Researcher: The target is a FadR family transcriptional regulator: MSLTNKAIARIRELIQSGELEPGSKLPPEQELAAELGLGRNLLREAVQALVAMRVLEVRRGSGTYVTSLEPKELLHGVGGAVELLRGDTLLEVIEVRRLFEPVATALAATRISQQQLASVKEHLDAMRAAADDVELLNRHDAAFHREVIAATGNETLSAVLEGIAGRTVRARVWRGLVDDRAAGRTLAEHEAIYNALAAGDAFLAQSAAMMHVNTTETWLRAHL

The starting design is an 88-residue minibinder: GEEEFLRELDEAIKKLPPEERAKVLEELYDIVMDLINQIAGLYQNLPQDSPEFIERYAELRAALALGDKAYEVAFGIVTEDYDEARRQ

Predicted complex (target, then binder):
Amino acid sequence: MSLTNKAIARIRELIQSGELEPGSKLPPEQELAAELGLGRNLLREAVQALVAMRVLEVRRGSGTYVTSLEPKELLHGVGGAVELLRGDTLLEVIEVRRLFEPVATALAATRISQQQLASVKEHLDAMRAAADDVELLNRHDAAFHREVIAATGNETLSAVLEGIAGRTVRARVWRGLVDDRAAGRTLAEHEAIYNALAAGDAFLAQSAAMMHVNTTETWLRAHL
Amino acid sequence: GEEEFLRELDEAIKKLPPEERAKVLEELYDIVMDLINQIAGLYQNLPQDSPEFIERYAELRAALALGDKAYEVAFGIVTEDYDEARRQ
């Protein structure tokens, strides 16, 4: 383990112990280095690494702070990393969706509020109104699925599934579906998910989401 | 039982020409989507313990088991074709 990795671990221990709380400002660099028994350069390297990891953030003119440490913060980079994946690995990401999205949608069906259900319906209606506008379809499709998964109340699941979906990949799928005149099927799949959520039926919601993920995966495998 | 049937389906689907495999998937897709929509509609009129509700659920479960196996086979075949083409 490198000296930098050991220094990172020392700072993470302060966060885990509660000595550095989420949202709090770090002590001045020299003071923190002395407290941890680290050289100033080694501390700086560790802090820079933790900033890159979204554990810490620099606020200009104010100092360095511990972030919220919420899943959306710590998993922020997943979407960018997914866009770097090559074909074979992209299929592995799609398999993660197939394993988790249907079950997540089932869970959402048992927890969704009427307000959340209305929001899901608004995005469905917006997708139906978008005709062949790929950008509108992509935007409202992303919002549709984000609202559904958010209804589970599990912020980690939301951050992971939203991250691996990727806006660029979603837009590519919608462009292909529009070009092939197959968008109507996908819209019907979203309506089936909504109807299952409105019914509060977990198994029906899982089934509808599974059909949707299977159709998307089939398209991606055929167009890699 | 069901396991033996699914094994036989797996072997049969693997032997089908690509066009016929696609037709099987389309038919299963249509059946499952139709059942999902019918069951969602029944919530407006029928209790979950009614004979019609129970029957549609049983049909959905059976169609999903067939669909899942058919999709697994199709995904495996498409992946193998992609890997072969990439090697060339």

Where do they meet?

Modeller: Mainly along the target's C-terminal helices. The binder's second and third helices cover a nonpolar patch formed by target F203, L204, A208 and M211, with charged target residues R185, E189, D201 and R221 around it. All structures and binding outcomes here are predictions from modelled complexes, not measurements.

Researcher: Binder T79, in the third helix, only grazes target R221. Should I expect T to I at position 79 to boost binding?

Modeller: No, expect no change. Isoleucine rests against R221, but the added contact seems worth little, so the starting design remains the current lead.

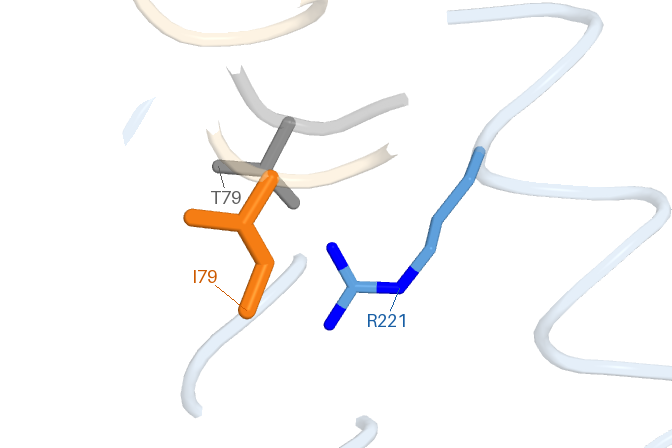
T to I at position 79 beside target R221, with the old side chain gray, the new one orange and target residues blue. The close-ups each come from a single predicted structure, whose polar contacts are dashed; the discussion ignores those that don't recur across predictions.

Researcher: Binder Q44 and R56 have no lasting contact with the target. Tell me whether Q to K at position 44 with R to K at position 56 affects binding.

Modeller: It seems to: predicted binding improves. Neither lysine engages the target steadily, and binder L64 loses contact with target S207, so the contacts don't explain the gain. Both changes enter the current lead.

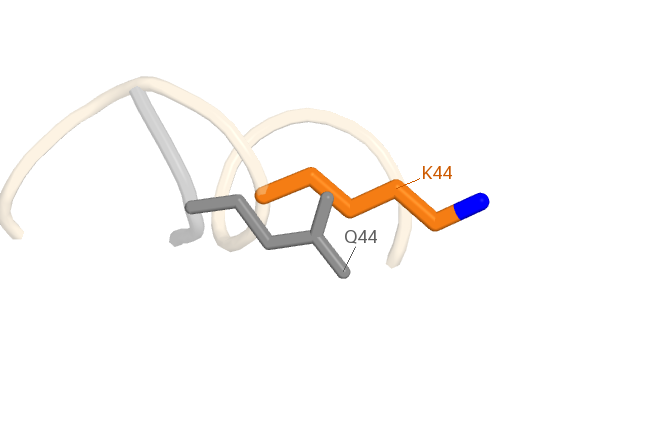
Q to K at position 44, with no target residue near enough to draw.

Researcher: Binder T79 now hydrogen-bonds to target R221. What would you anticipate from T to Y at position 79?

Modeller: Essentially no change in predicted binding. Tyrosine lies against target L91 instead, perhaps an even trade. Threonine stays.

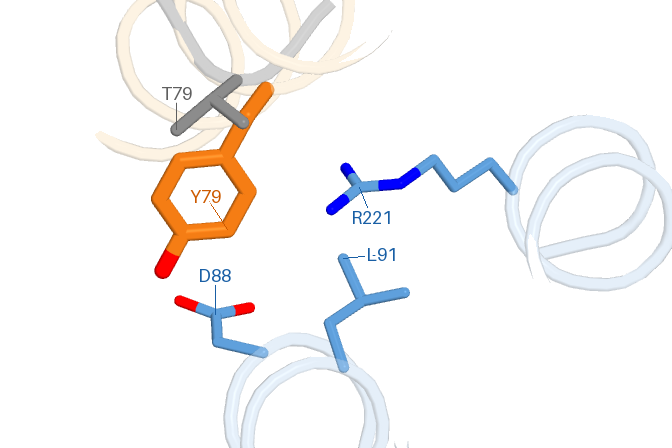
T to Y at position 79, with target D88, L91 and R221.

Researcher: Binder Y82 leans on target D88 and hydrogen-bonds to its backbone. Should I expect Y to R at position 82 to boost binding?

Modeller: No, expect about the same. Arginine gives up those contacts and sits near the similarly charged target R221, which suggests this end of the third helix is forgiving. Tyrosine stays.

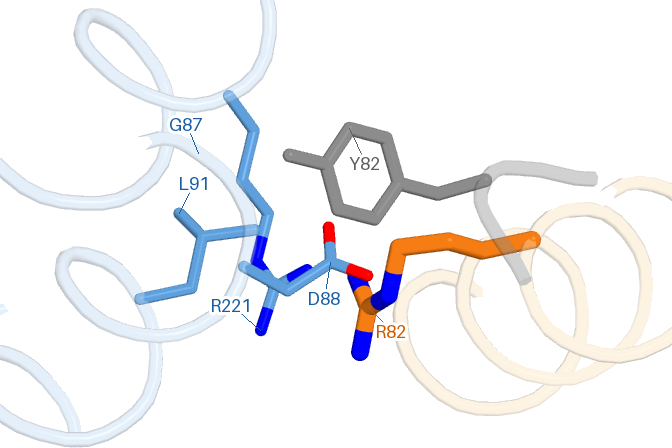
Y to R at position 82, with target G87, D88, L91 and R221.

Researcher: Binder L60 and R61, in the third helix, both touch target F203. Tell me whether L to E at position 60 with R to V at position 61 affects binding.

Modeller: It seems to: predicted binding weakens sharply, and the binder can no longer be placed reliably. A carboxylate and a short valine probably cover an aromatic ring poorly, though this step can't separate their effects. Neither is kept.

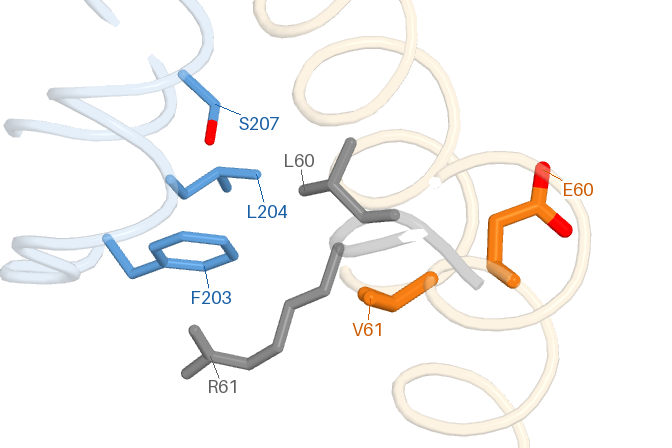
L to E at position 60 and R to V at position 61, overlaid on the earlier pose, with target F203, L204 and S207.

Researcher: Binder R86, near the C-terminus, forms a salt bridge with target D88. What would you anticipate from R to H at position 86?

Modeller: Much the same modelled binding. Histidine finds no steady partner, so the bridge appears dispensable, as salt bridges open to water often are. The current lead stands.

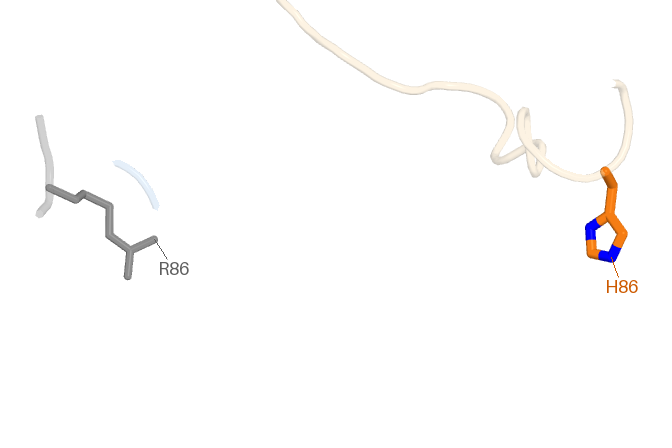
R to H at position 86, with the old binder overlaid on the new pose and no target residue near enough to draw.

Researcher: Binder E26, in the second helix, pairs with target R185, while binder R61 touches target F203. Should I expect a boost from E to R at position 26 with R to E at position 61?

Modeller: No, expect a decline. E61 still touches F203, but R26 puts a positive charge beside R185. Turning attraction into repulsion is a plausible cause, although either change could contribute. Both are dropped.

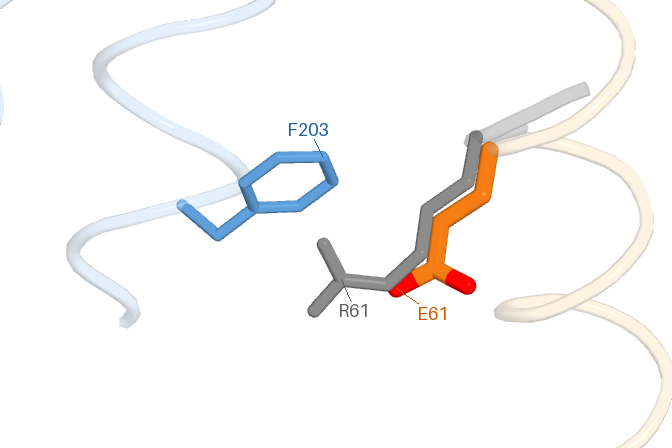
R to E at position 61, with target F203.

Researcher: Binder Y57, in the third helix, hydrogen-bonds to target D201 and lies against target F203. Tell me whether Y to Q at position 57 affects binding.

Modeller: It seems to: computed binding weakens. Glutamine keeps a hydrogen bond to D201 but loses F203, suggesting that the ring's packing matters beyond the polar bond. Tyrosine stays.

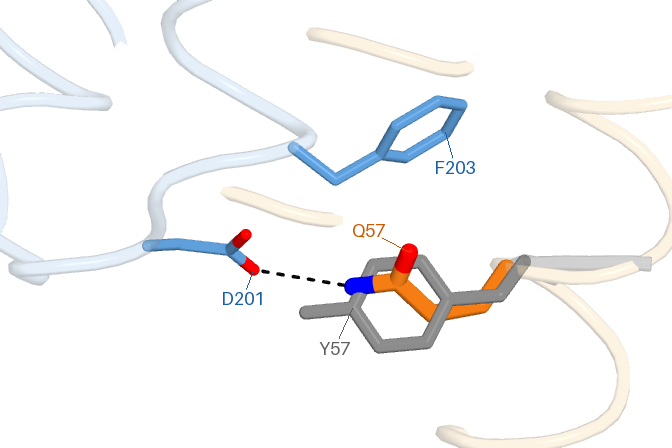
Y to Q at position 57, with target D201 and F203.

Researcher: Binder Y57 and R61 share target F203, with the tyrosine also bonding to D201. What would you anticipate from Y to K at position 57 with R to I at position 61?

Modeller: A large predicted decline. Lysine forms a salt bridge with D201, isoleucine touches F203, and binder L64 regains target S207. These apparently can't make up for the missing ring, though isoleucine's share isn't isolated. Neither change is kept.

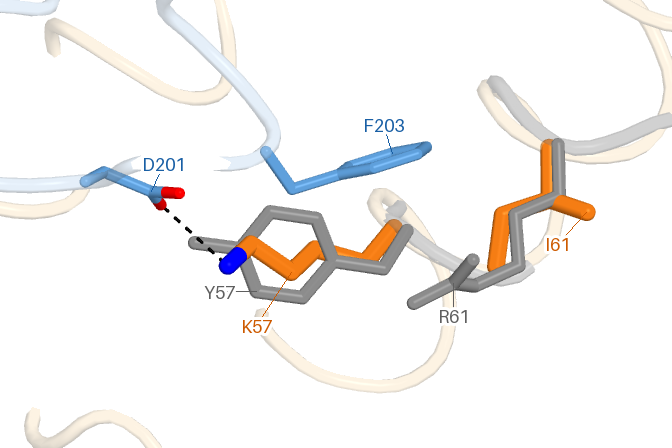
Y to K at position 57 and R to I at position 61, with target D201 and F203.

Researcher: Binder E26 bridges to target R185, and binder Y82 contacts target D88. Should I expect E to D at position 26 with Y to H at position 82 to boost binding?

Modeller: No, expect no change. Aspartate preserves the salt bridge, while histidine has no persistent target contact. The changes could each be neutral or could offset one another. The current lead stands.

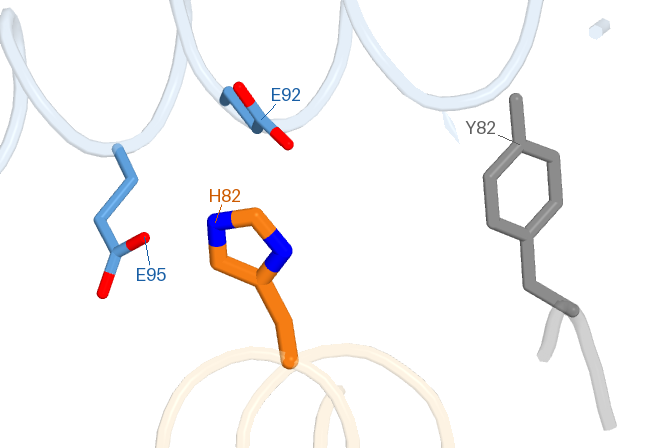
Y to H at position 82, with the old binder overlaid on the new pose and target E92 and E95 drawn.

Researcher: Binder A40, in the second helix, just brushes target N195 and L204, and binder Q48, in a loop, has no steady contact. Tell me whether A to M at position 40 with Q to I at position 48 affects binding.

Modeller: It seems to: predicted binding weakens. Methionine presses against N195 and L204, and binder L64 regains target S207, so more contact needn't help. Methionine may crowd the interface, or isoleucine may suit the loop poorly. Both are dropped.

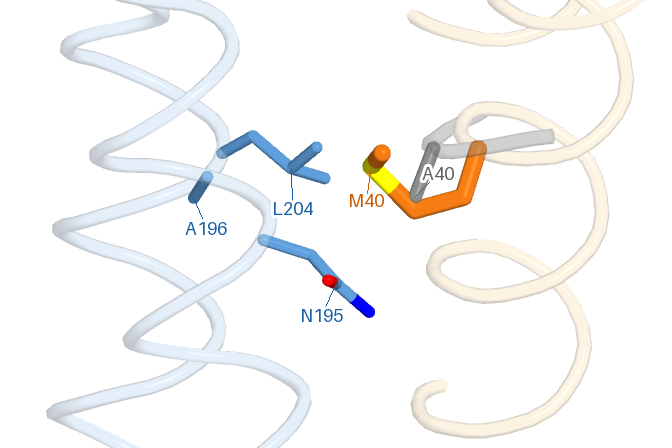
A to M at position 40, with target N195, A196 and L204.

Researcher: Binder E26 still pairs with target R185. What would you anticipate from E to D at position 26 alone?

Modeller: A predicted improvement, making this the current lead. Aspartate keeps the bridge and the pose shifts. Binder D30 now also pairs with R185, binder Y29 reaches target T215, and binder A40 settles against target N195. Meanwhile, binder L60 leaves target F203 and binder F75 leaves target R221. The shorter acid may draw the helix into a better seat. In the earlier paired step, histidine at position 82 may have masked this benefit.

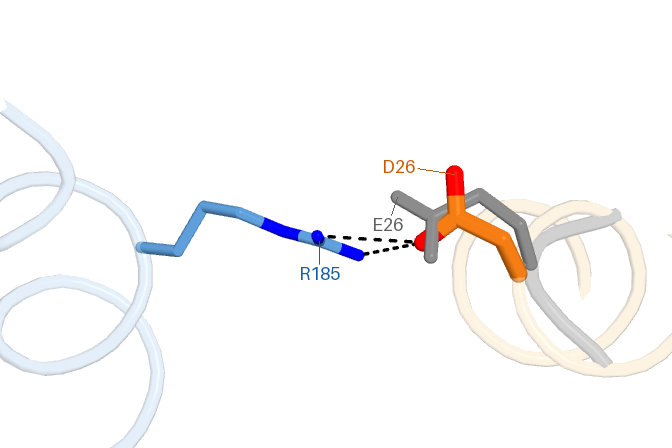
E to D at position 26, with target R185.

Researcher: Binder L25, in the second helix, makes only glancing contact with target T218. Should I expect L to K at position 25 to boost binding?

Modeller: No, expect a steep decline. Lysine also just skims T218, but contacts rearrange elsewhere. Binder Y29, A40 and L64 lose target T215, N195 and S207 respectively, while binder Y57 and L60 gain target F203 and binder F75 gains T218. Leucine may support the binder's own helix packing, which a charge would disturb. It stays.

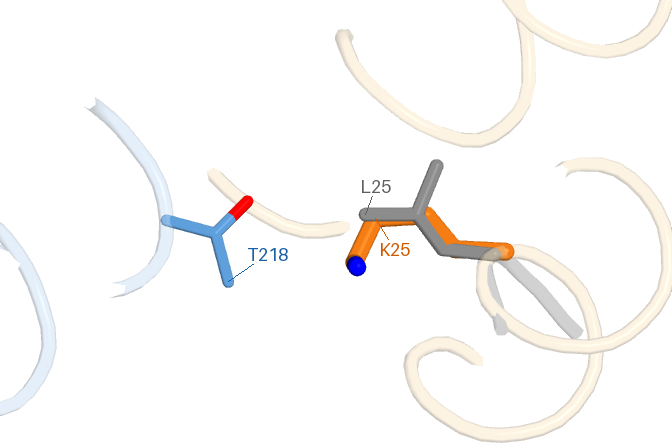
L to K at position 25, with target T218.

Researcher: Binder Y29 touches target R185, E189, M211 and T215 and hydrogen-bonds to E189, while binder R61 rests on target F203. Tell me whether Y to F at position 29 with R to I at position 61 affects binding.

Modeller: It doesn't appear to in the predictions. Phenylalanine loses the hydrogen bond and T215, and isoleucine keeps F203. Binder D30, Y71 and Y82 also lose target R185, M210 and T218 respectively. The remaining packing seems sufficient, and isoleucine's tolerance here points toward position 57 in the earlier decline. Neither change is adopted.

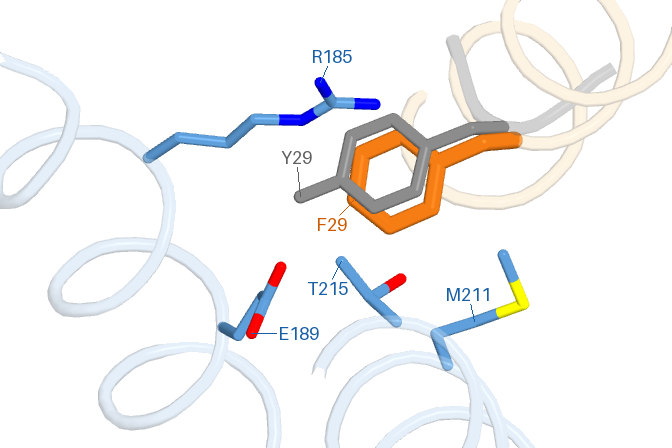
Y to F at position 29, with target R185, E189, M211 and T215.

Researcher: Starting from those same Y29 contacts, what would you anticipate from Y to Q at position 29?

Modeller: Essentially no change in modelled binding. Glutamine hydrogen-bonds to target E189 and touches M211 and T215, though not R185. Farther off, binder Y82, D83 and R86 lose packing against target T218, R221 and L224 respectively. Position 29 apparently can do without a ring, but the current lead keeps tyrosine.

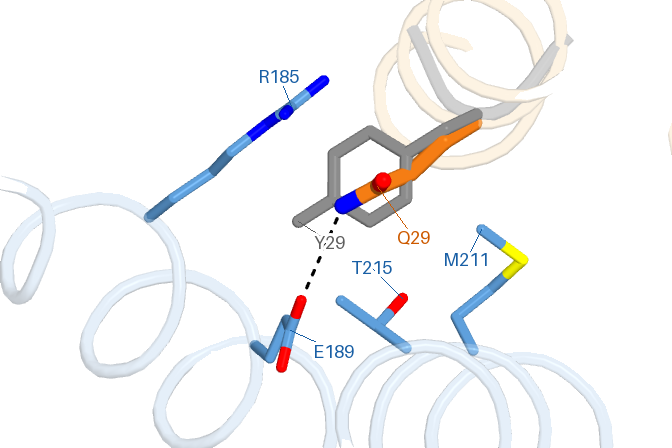
Y to Q at position 29, with target R185, E189, M211 and T215.

Researcher: Which design comes out best overall?

Modeller: The one carrying E to D at position 26, Q to K at position 44 and R to K at position 56. It is predicted to bind far better than the start, with a confidently modelled interface: GEEEFLRELDEAIKKLPPEERAKVLDELYDIVMDLINQIAGLYKNLPQDSPEFIEKYAELRAALALGDKAYEVAFGIVTEDYDEARRQ

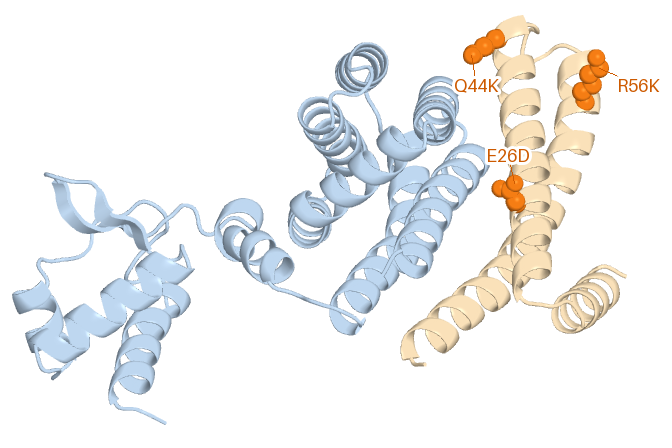
The final complex, with the target pale blue, the binder pale orange and side chains that differ from the start as orange spheres.

Researcher: What does this target want from a binder?

Modeller: The predictions favor an acid at binder position 26 facing target R185, with aspartate ahead of glutamate and supported by binder D30. They favor tyrosine at 57 beside target D201, although its contact with F203 is absent in the final pose. Target F203 is covered there by binder R61, L64 and A65. Binder V32, M33, I36 and I39 cover the nonpolar stretch from target L204 to M211, and binder Y43 bonds to D201, though no step tests these five.

Within the binder, the predictions also favor leucine at 25 and the lysine pair at 44 and 56, despite little direct contact. Position 29 accepts tyrosine, phenylalanine or glutamine, all of which reach target M211, and positions 79, 82 and 86 tolerate the single changes tried. Avoid lysine at 25 and losing the ring at 57. Less certainly, since the evidence comes from paired changes, avoid a positive charge at 26, an acid at 60 and bulk at 40.